Engineer: The target is a Trm112 family protein from Chloroflexota: MSIGPNTQRLLEEDLLRCPACVTDPERRQAEQDPGRLALVHDAWLVCQSPGCGRKYPIRNDIPVLLISEGDRYRDVSVENLGKP

The starting nanobody, numbered sequentially along its chain, is: QVQLVESGGGLVRTGGSLRLSCAASGSSVTINVAKWYRQAPGLQREWIATIFRNRLDRYASSVEGRFTGSRENEETVYLYLNNLEPEDTAVYYCEVVDFENSRFYWGQGTQVTVSS

Folding the sequences together gives this model.
Amino acid sequence: MSIGPNTQRLLEEDLLRCPACVTDPERRQAEQDPGRLALVHDAWLVCQSPGCGRKYPIRNDIPVLLISEGDRYRDVSVENLGKP
Amino acid sequence: QVQLVESGGGLVRTGGSLRLSCAASGSSVTINVAKWYRQAPGLQREWIATIFRNRLDRYASSVEGRFTGSRENEETVYLYLNNLEPEDTAVYYCEVVDFENSRFYWGQGTQVTVSS
Repeated sequence: MSIGPNTQRLLEEDLLRCPACVTDPERRQAEQDPGRLALVHDAWLVCQSPGCGRKYPIRNDIPVLLISEGDRYRDVSVENLGKP
Repeated sequence: QVQLVESGGGLVRTGGSLRLSCAASGSSVTINVAKWYRQAPGLQREWIATIFRNRLDRYASSVEGRFTGSRENEETVYLYLNNLEPEDTAVYYCEVVDFENSRFYWGQGTQVTVSS
């Protein structure tokens, strides 16, 4: 199943970032553009910042970009991500 | 009911400045990203700025260095228009993205007119 048009637009326009990484002062000093996200399984946005590990589900064509939600899946490997 | 309202437009002389605002009202809306566009008569709508919550803002080359965005709070962003020229005359629109409520909003636009 592909992502819906709202999420596709957000990704195409490069609007999405990991909210934890963009607010972290150390990452902002160390990286020019921290918190880049990769789409995985057409359902998850996985933070690409080293050491972060946060993953954010897409539910009903809505990226749930909350730090608390990302924290929930921090220790879940990408291959073990289920349905969001 | 949520309302998104642009304001701050008006008539200004060449070289002048304006501050546009993009404000959400109603229930709890969070502006995660605000995009500014403008549309001059007879032309296509043009993206001019993207104001992020926690990233560097981005600007179209036509306005970079002259326009500056800022965030007042979670419900209001501004766009400062400086060194205005007649070609900046347009209706200015704000589009906001609220990830927490899974909503996108457009405003009605605010007219900016720059006289020589």

Analyst: All structures and binding outcomes here are computed, and none is measured.

Engineer: What if the binder combines arginine 55 to lysine, glutamate 95 to isoleucine and phenylalanine 104 to tyrosine?

Analyst: Arg55, in CDR2, hydrogen-bonds to the target's Asp14 and Leu15 backbone and lies against its like-charged Arg17. In CDR3, Glu95 forms a salt bridge with target Arg9, and Phe104 touches Asn6 and Leu10. The variant scores below the starting design, our baseline, and has no reliable pose. Losing the salt bridge may contribute, but the three effects cannot be separated.

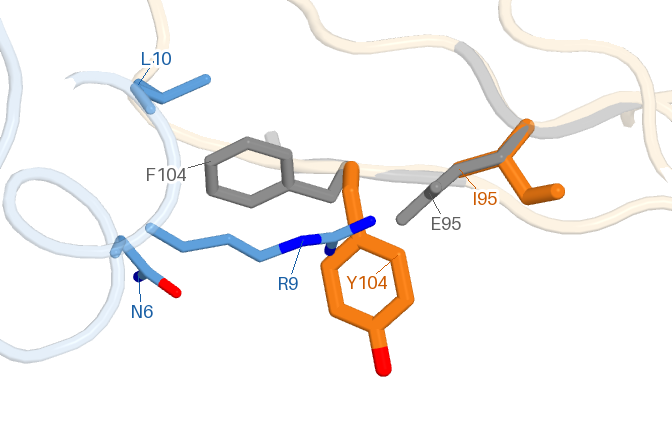
Phenylalanine 104 to tyrosine and glutamate 95 to isoleucine are overlaid on the earlier pose, with old side chains gray, new ones orange, and target Asn6, Arg9 and Leu10 blue. In every panel, a dashed line is a polar contact in that particular model; a bond that most other predictions lack is treated as absent in the text.

Engineer: And arginine 55 to serine alone?

Analyst: Serine replaces the long side chain that reaches target Asp14, Leu15 and Arg17. Predicted binding is about unchanged, so the baseline stays. The pose is uncertain, but the arginine seems dispensable here.

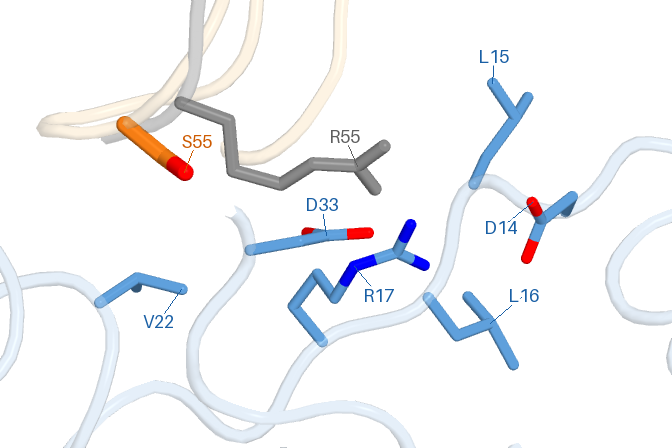
Arginine 55 to serine is shown with target Asp14, Leu15 and Arg17.

Engineer: What about arginine 55 to histidine, glutamate 95 to glutamine and serine 102 to arginine?

Analyst: Besides the two residues already discussed, this changes CDR3's Ser102, which rests against target Ile62. The combination is predicted to weaken binding and yields no dependable structure. Neutralizing Glu95 or crowding position 102 could each be responsible.

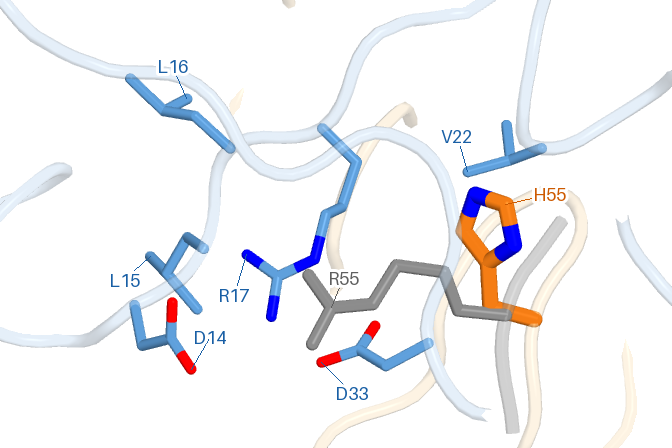
Arginine 55 to histidine is overlaid on the earlier pose near target Asp14, Leu15 and Arg17.

Engineer: Suppose we combine asparagine 54 to phenylalanine, phenylalanine 99 to isoleucine and phenylalanine 104 to glutamine.

Analyst: CDR2's Asn54 touches target Val22, CDR3's Phe99 sits against Leu10, Leu16 and Leu65, and Phe104 meets Asn6 and Leu10. This variant scores below the baseline, with its placement unresolved. Removing two rings from a leucine-rich surface plausibly costs hydrophobic contact, though no mutation is isolated.

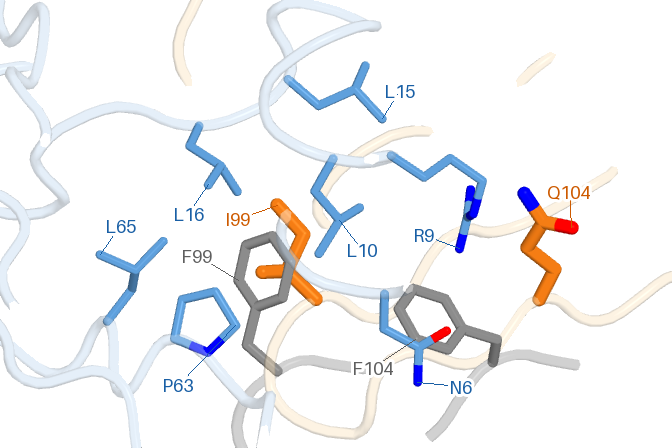
Phenylalanine 99 to isoleucine and phenylalanine 104 to glutamine appear with target Asn6, Leu10, Leu16 and Leu65.

Engineer: How does arginine 58 to tyrosine fare?

Analyst: Arg58, in CDR2, pairs with the target's Asp14 but also sits near its positive Arg17. The variant scores level with the baseline and is not kept. Tyr58 leans on target Leu15. Binder Phe99 gains Ile62 and Leu66 but loses Leu16, and Asn54 leaves Val22. Gains and losses appear to cancel.

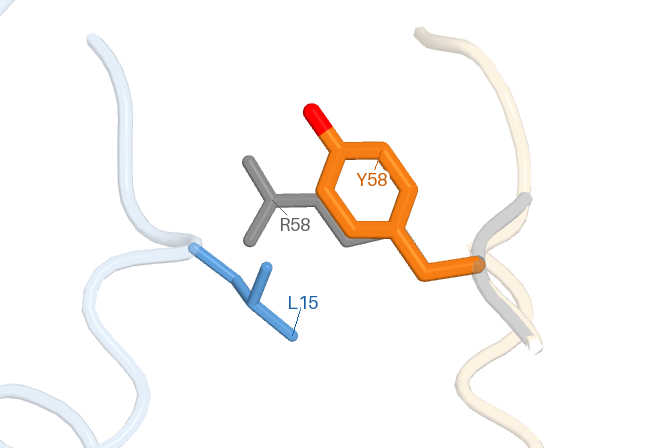
Arginine 58 to tyrosine is shown by target Leu15, with the old binder laid onto the new pose.

Engineer: What does phenylalanine 104 to leucine do by itself?

Analyst: The ring lies against Asn6 and Leu10 on a target helix. Replacing it is predicted to strengthen binding, and this becomes the baseline. Leu104 keeps Asn6 and trades Leu10 for Ile62. It stays hydrophobic, and its shape may suit this pose better.

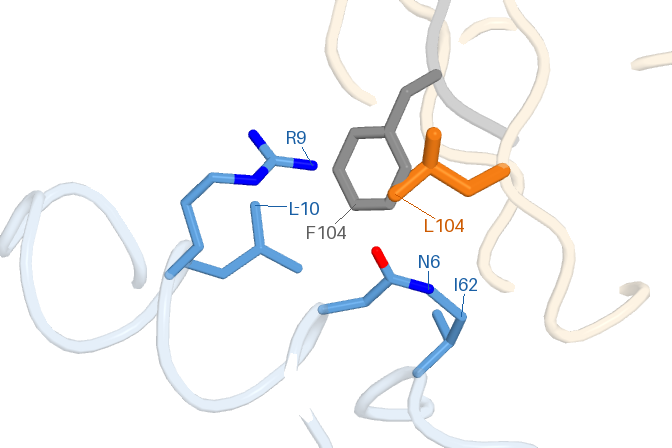
Phenylalanine 104 to leucine appears with target Asn6, Leu10 and Ile62.

Engineer: And arginine 103 to isoleucine?

Analyst: This CDR3 arginine only grazes target Ile62. The variant scores far below the baseline and has no trustworthy pose. So faint a contact does not explain the drop, although isoleucine might disturb the loop's shape.

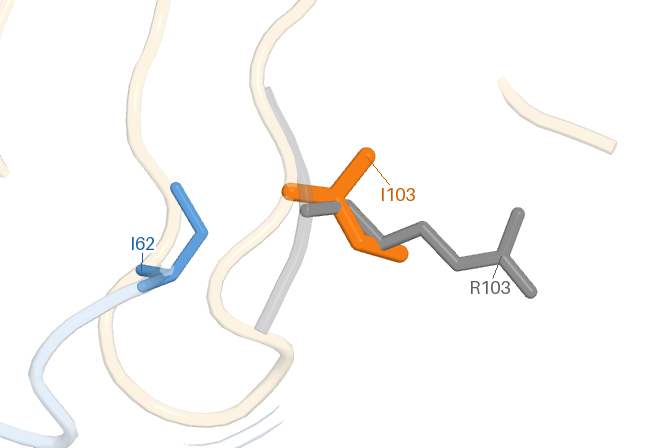
Arginine 103 to isoleucine is overlaid on the earlier pose beside target Ile62.

Engineer: What about serine 28 to isoleucine?

Analyst: Ser28, in CDR1, makes no lasting contact with the target. The mutation is predicted to diminish binding and leaves the pose uncertain. The contacts offer no explanation.

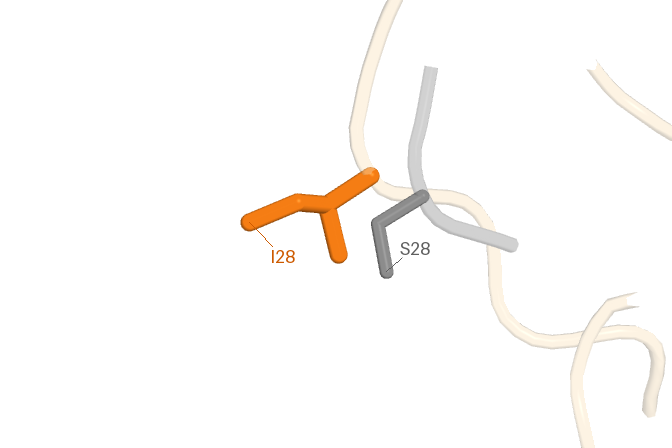
Serine 28 to isoleucine is shown, with no target residue near enough to draw.

Engineer: How about serine 102 to methionine?

Analyst: The small serine sits against target Ile62. Methionine is predicted to weaken binding sharply, and no clear pose emerges. Although it could suit an isoleucine chemically, there may be too little room for it.

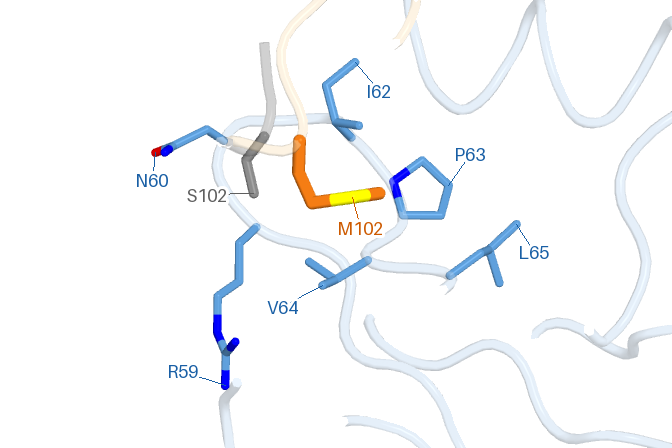
Serine 102 to methionine is overlaid on the earlier pose near target Arg59, Asn60 and Ile62.

Engineer: And serine 102 to aspartate?

Analyst: This changes the same neighbor of target Ile62. It too scores far below the baseline, again without a reliable structure. Aspartate is larger than serine, and burying its charge beside a hydrophobic residue would probably be costly.

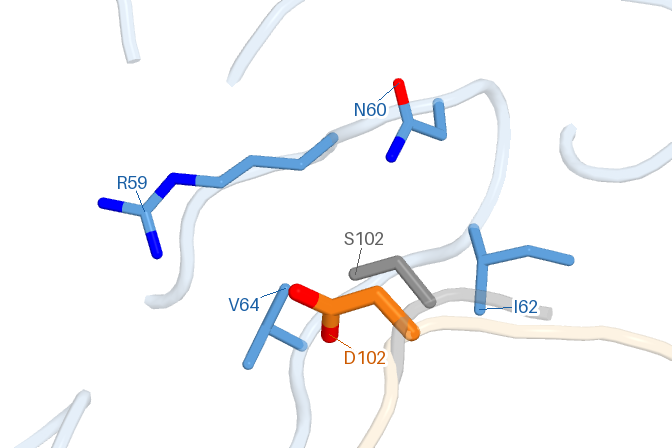
Serine 102 to aspartate is overlaid on the earlier pose near target Arg59, Asn60 and Ile62.

Engineer: What happens with arginine 55 to leucine?

Analyst: In this baseline, Arg55 hydrogen-bonds to the target's Leu15 backbone and lies along Arg17. The mutation is predicted to boost binding and is carried forward. Leu55 nestles against target Leu16, Arg17 and Val22. Binder Val97 and Phe99 also reach Ile62, and Ser102 gains a backbone hydrogen bond with Asn60. Leucine probably removes charge repulsion while adding hydrophobic contact that serine could not supply.

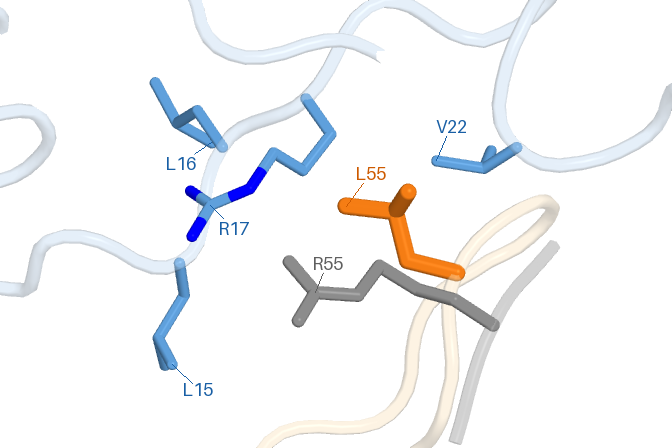
Arginine 55 to leucine appears with target Leu16, Arg17 and Val22.

Engineer: What about serine 102 to alanine?

Analyst: Ser102 now touches target Arg59, alongside that backbone bond with Asn60. Alanine scores above the baseline and joins Leu55 and Leu104 in the new one. Both contacts persist, and binder Asn54 picks up target Thr23. Given the methionine and aspartate results, this looks like a tight spot that has no need for a hydroxyl.

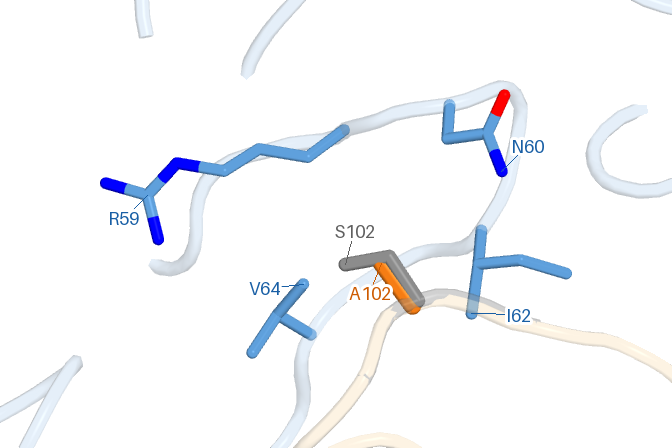
Serine 102 to alanine is shown with target Arg59, Asn60 and Ile62.

Engineer: What if we combine leucine 55 to arginine, aspartate 98 to isoleucine and leucine 104 to phenylalanine?

Analyst: Leu55 contacts target Leu16, Arg17 and Val22, CDR3's Asp98 just brushes Ile62, and Leu104 touches Asn6 and Ile62. Together the mutations are predicted to strengthen binding, making this the baseline.

The pose shifts. Arg55 hydrogen-bonds to the target's Asp14 and Leu15 backbone and forms a salt bridge with Asp33, which may offset its closeness to Arg17. Phe104 covers Arg9, Leu10 and Leu15, while Ile98 has no consistent contact. Binder Asn54 trades Thr23 for Val22 and a backbone hydrogen bond with Arg28, and Phe99 gains Leu10. No single mutation can take the credit, but the preferred residues at 55 and 104 seem to depend on the pose.

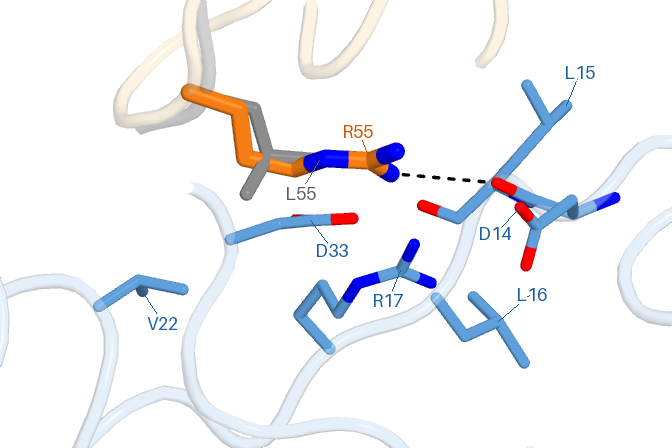
Leucine 55 to arginine appears with target Asp14, Leu15, Arg17 and Asp33, with the old binder laid onto the new pose.

Engineer: How do leucine 56 to aspartate, arginine 58 to lysine and glutamate 95 to lysine fare together?

Analyst: CDR2's Leu56 rests on target Gln32, Arg58 skims Glu13 and Asp14, and Glu95 pairs with Arg9. The set is predicted to diminish binding greatly, with no settled pose. Turning attraction to Arg9 into repulsion is a likely cause, though the other mutations may contribute.

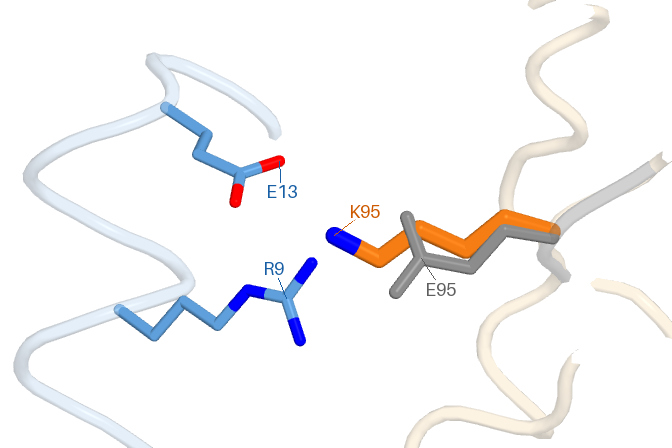
Glutamate 95 to lysine is overlaid on the earlier pose near target Arg9 and Glu13.

Engineer: And glutamate 95 to tyrosine alone?

Analyst: This replaces the salt-bridge partner of target Arg9. The variant scores below the baseline. Tyr95 still hydrogen-bonds to Arg9, while binder Val97 and Phe99 gain target Leu15 and Phe104 loses it. A neutral hydrogen bond seems a poor substitute for the charge pair, consistent with the other variants that remove Glu95.

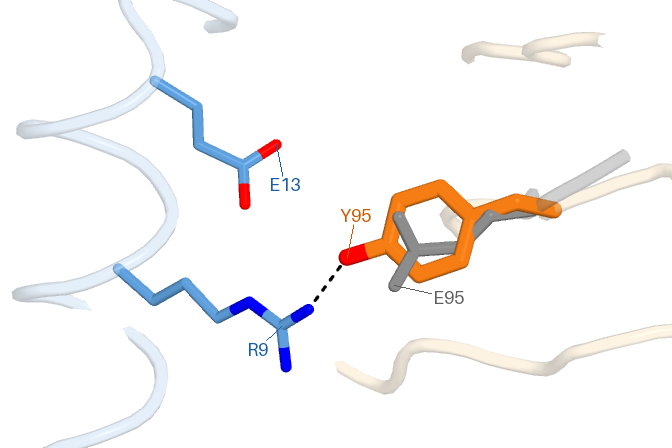
Glutamate 95 to tyrosine is shown with target Arg9 and Glu13.

Engineer: What about phenylalanine 104 to isoleucine?

Analyst: The ring spans target Arg9, Leu10 and Leu15. Isoleucine is predicted to weaken binding severely, and its pose is unreliable. Since leucine does well in an earlier baseline, hydrophobicity alone seems insufficient. Isoleucine branches next to the backbone and may fail to cover this surface.

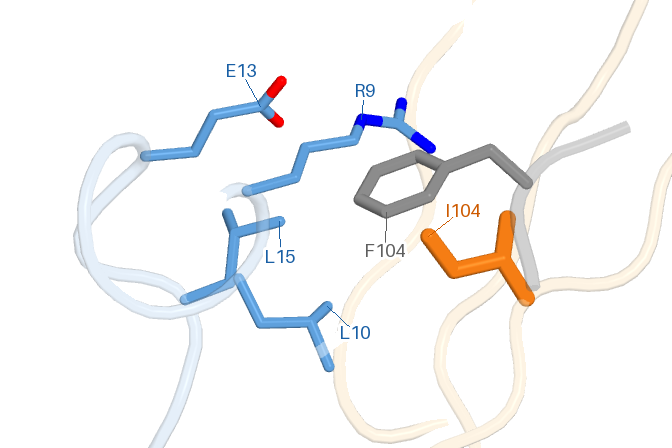
Phenylalanine 104 to isoleucine appears with target Arg9, Leu10 and Leu15.

Engineer: Which design comes out best overall?

Analyst: It is the baseline with Arg55 and Phe104 restored, which differs from the start only by aspartate 98 to isoleucine and serine 102 to alanine. It scores far above the starting design and has a confidently predicted interface.

Its sequence is: QVQLVESGGGLVRTGGSLRLSCAASGSSVTINVAKWYRQAPGLQREWIATIFRNRLDRYASSVEGRFTGSRENEETVYLYLNNLEPEDTAVYYCEVVIFENARFYWGQGTQVTVSS

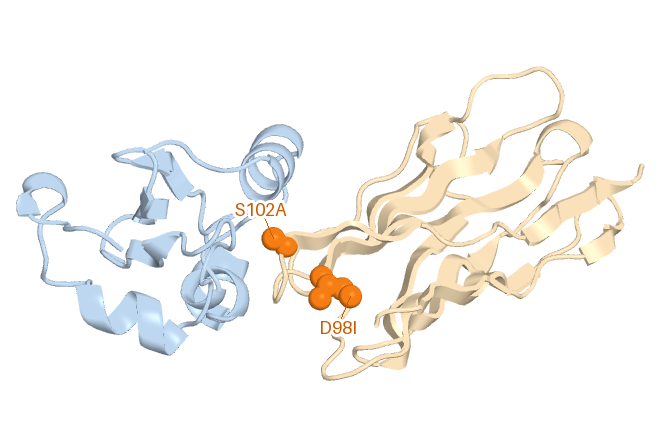
The final complex shows the target in pale blue, the binder in pale orange and the side chains that differ from the start as orange spheres.

Engineer: So what does this target want from a binder?

Analyst: The predictions favor hydrophobic cover for its leucines, with binder Phe99 against Leu10, Leu16 and Leu65, and Phe104 against Arg9, Leu10 and Leu15. Beside these they favor complementary charges: Glu95 pairs with target Arg9, and binder Lys35, never varied, pairs with Glu13. Position 102 suits a very small residue, with alanine next to target Ile62.

In CDR2, Asn54 and Leu56 meet target Val22 and Gln32. Position 55 can use leucine for hydrophobic contact or, in the final pose, arginine reaching target Asp33 and the Asp14 and Leu15 backbone.

The predictions argue against removing the negative charge at 95, adding bulk or charge at 102, and placing isoleucine at 28, 103 or 104.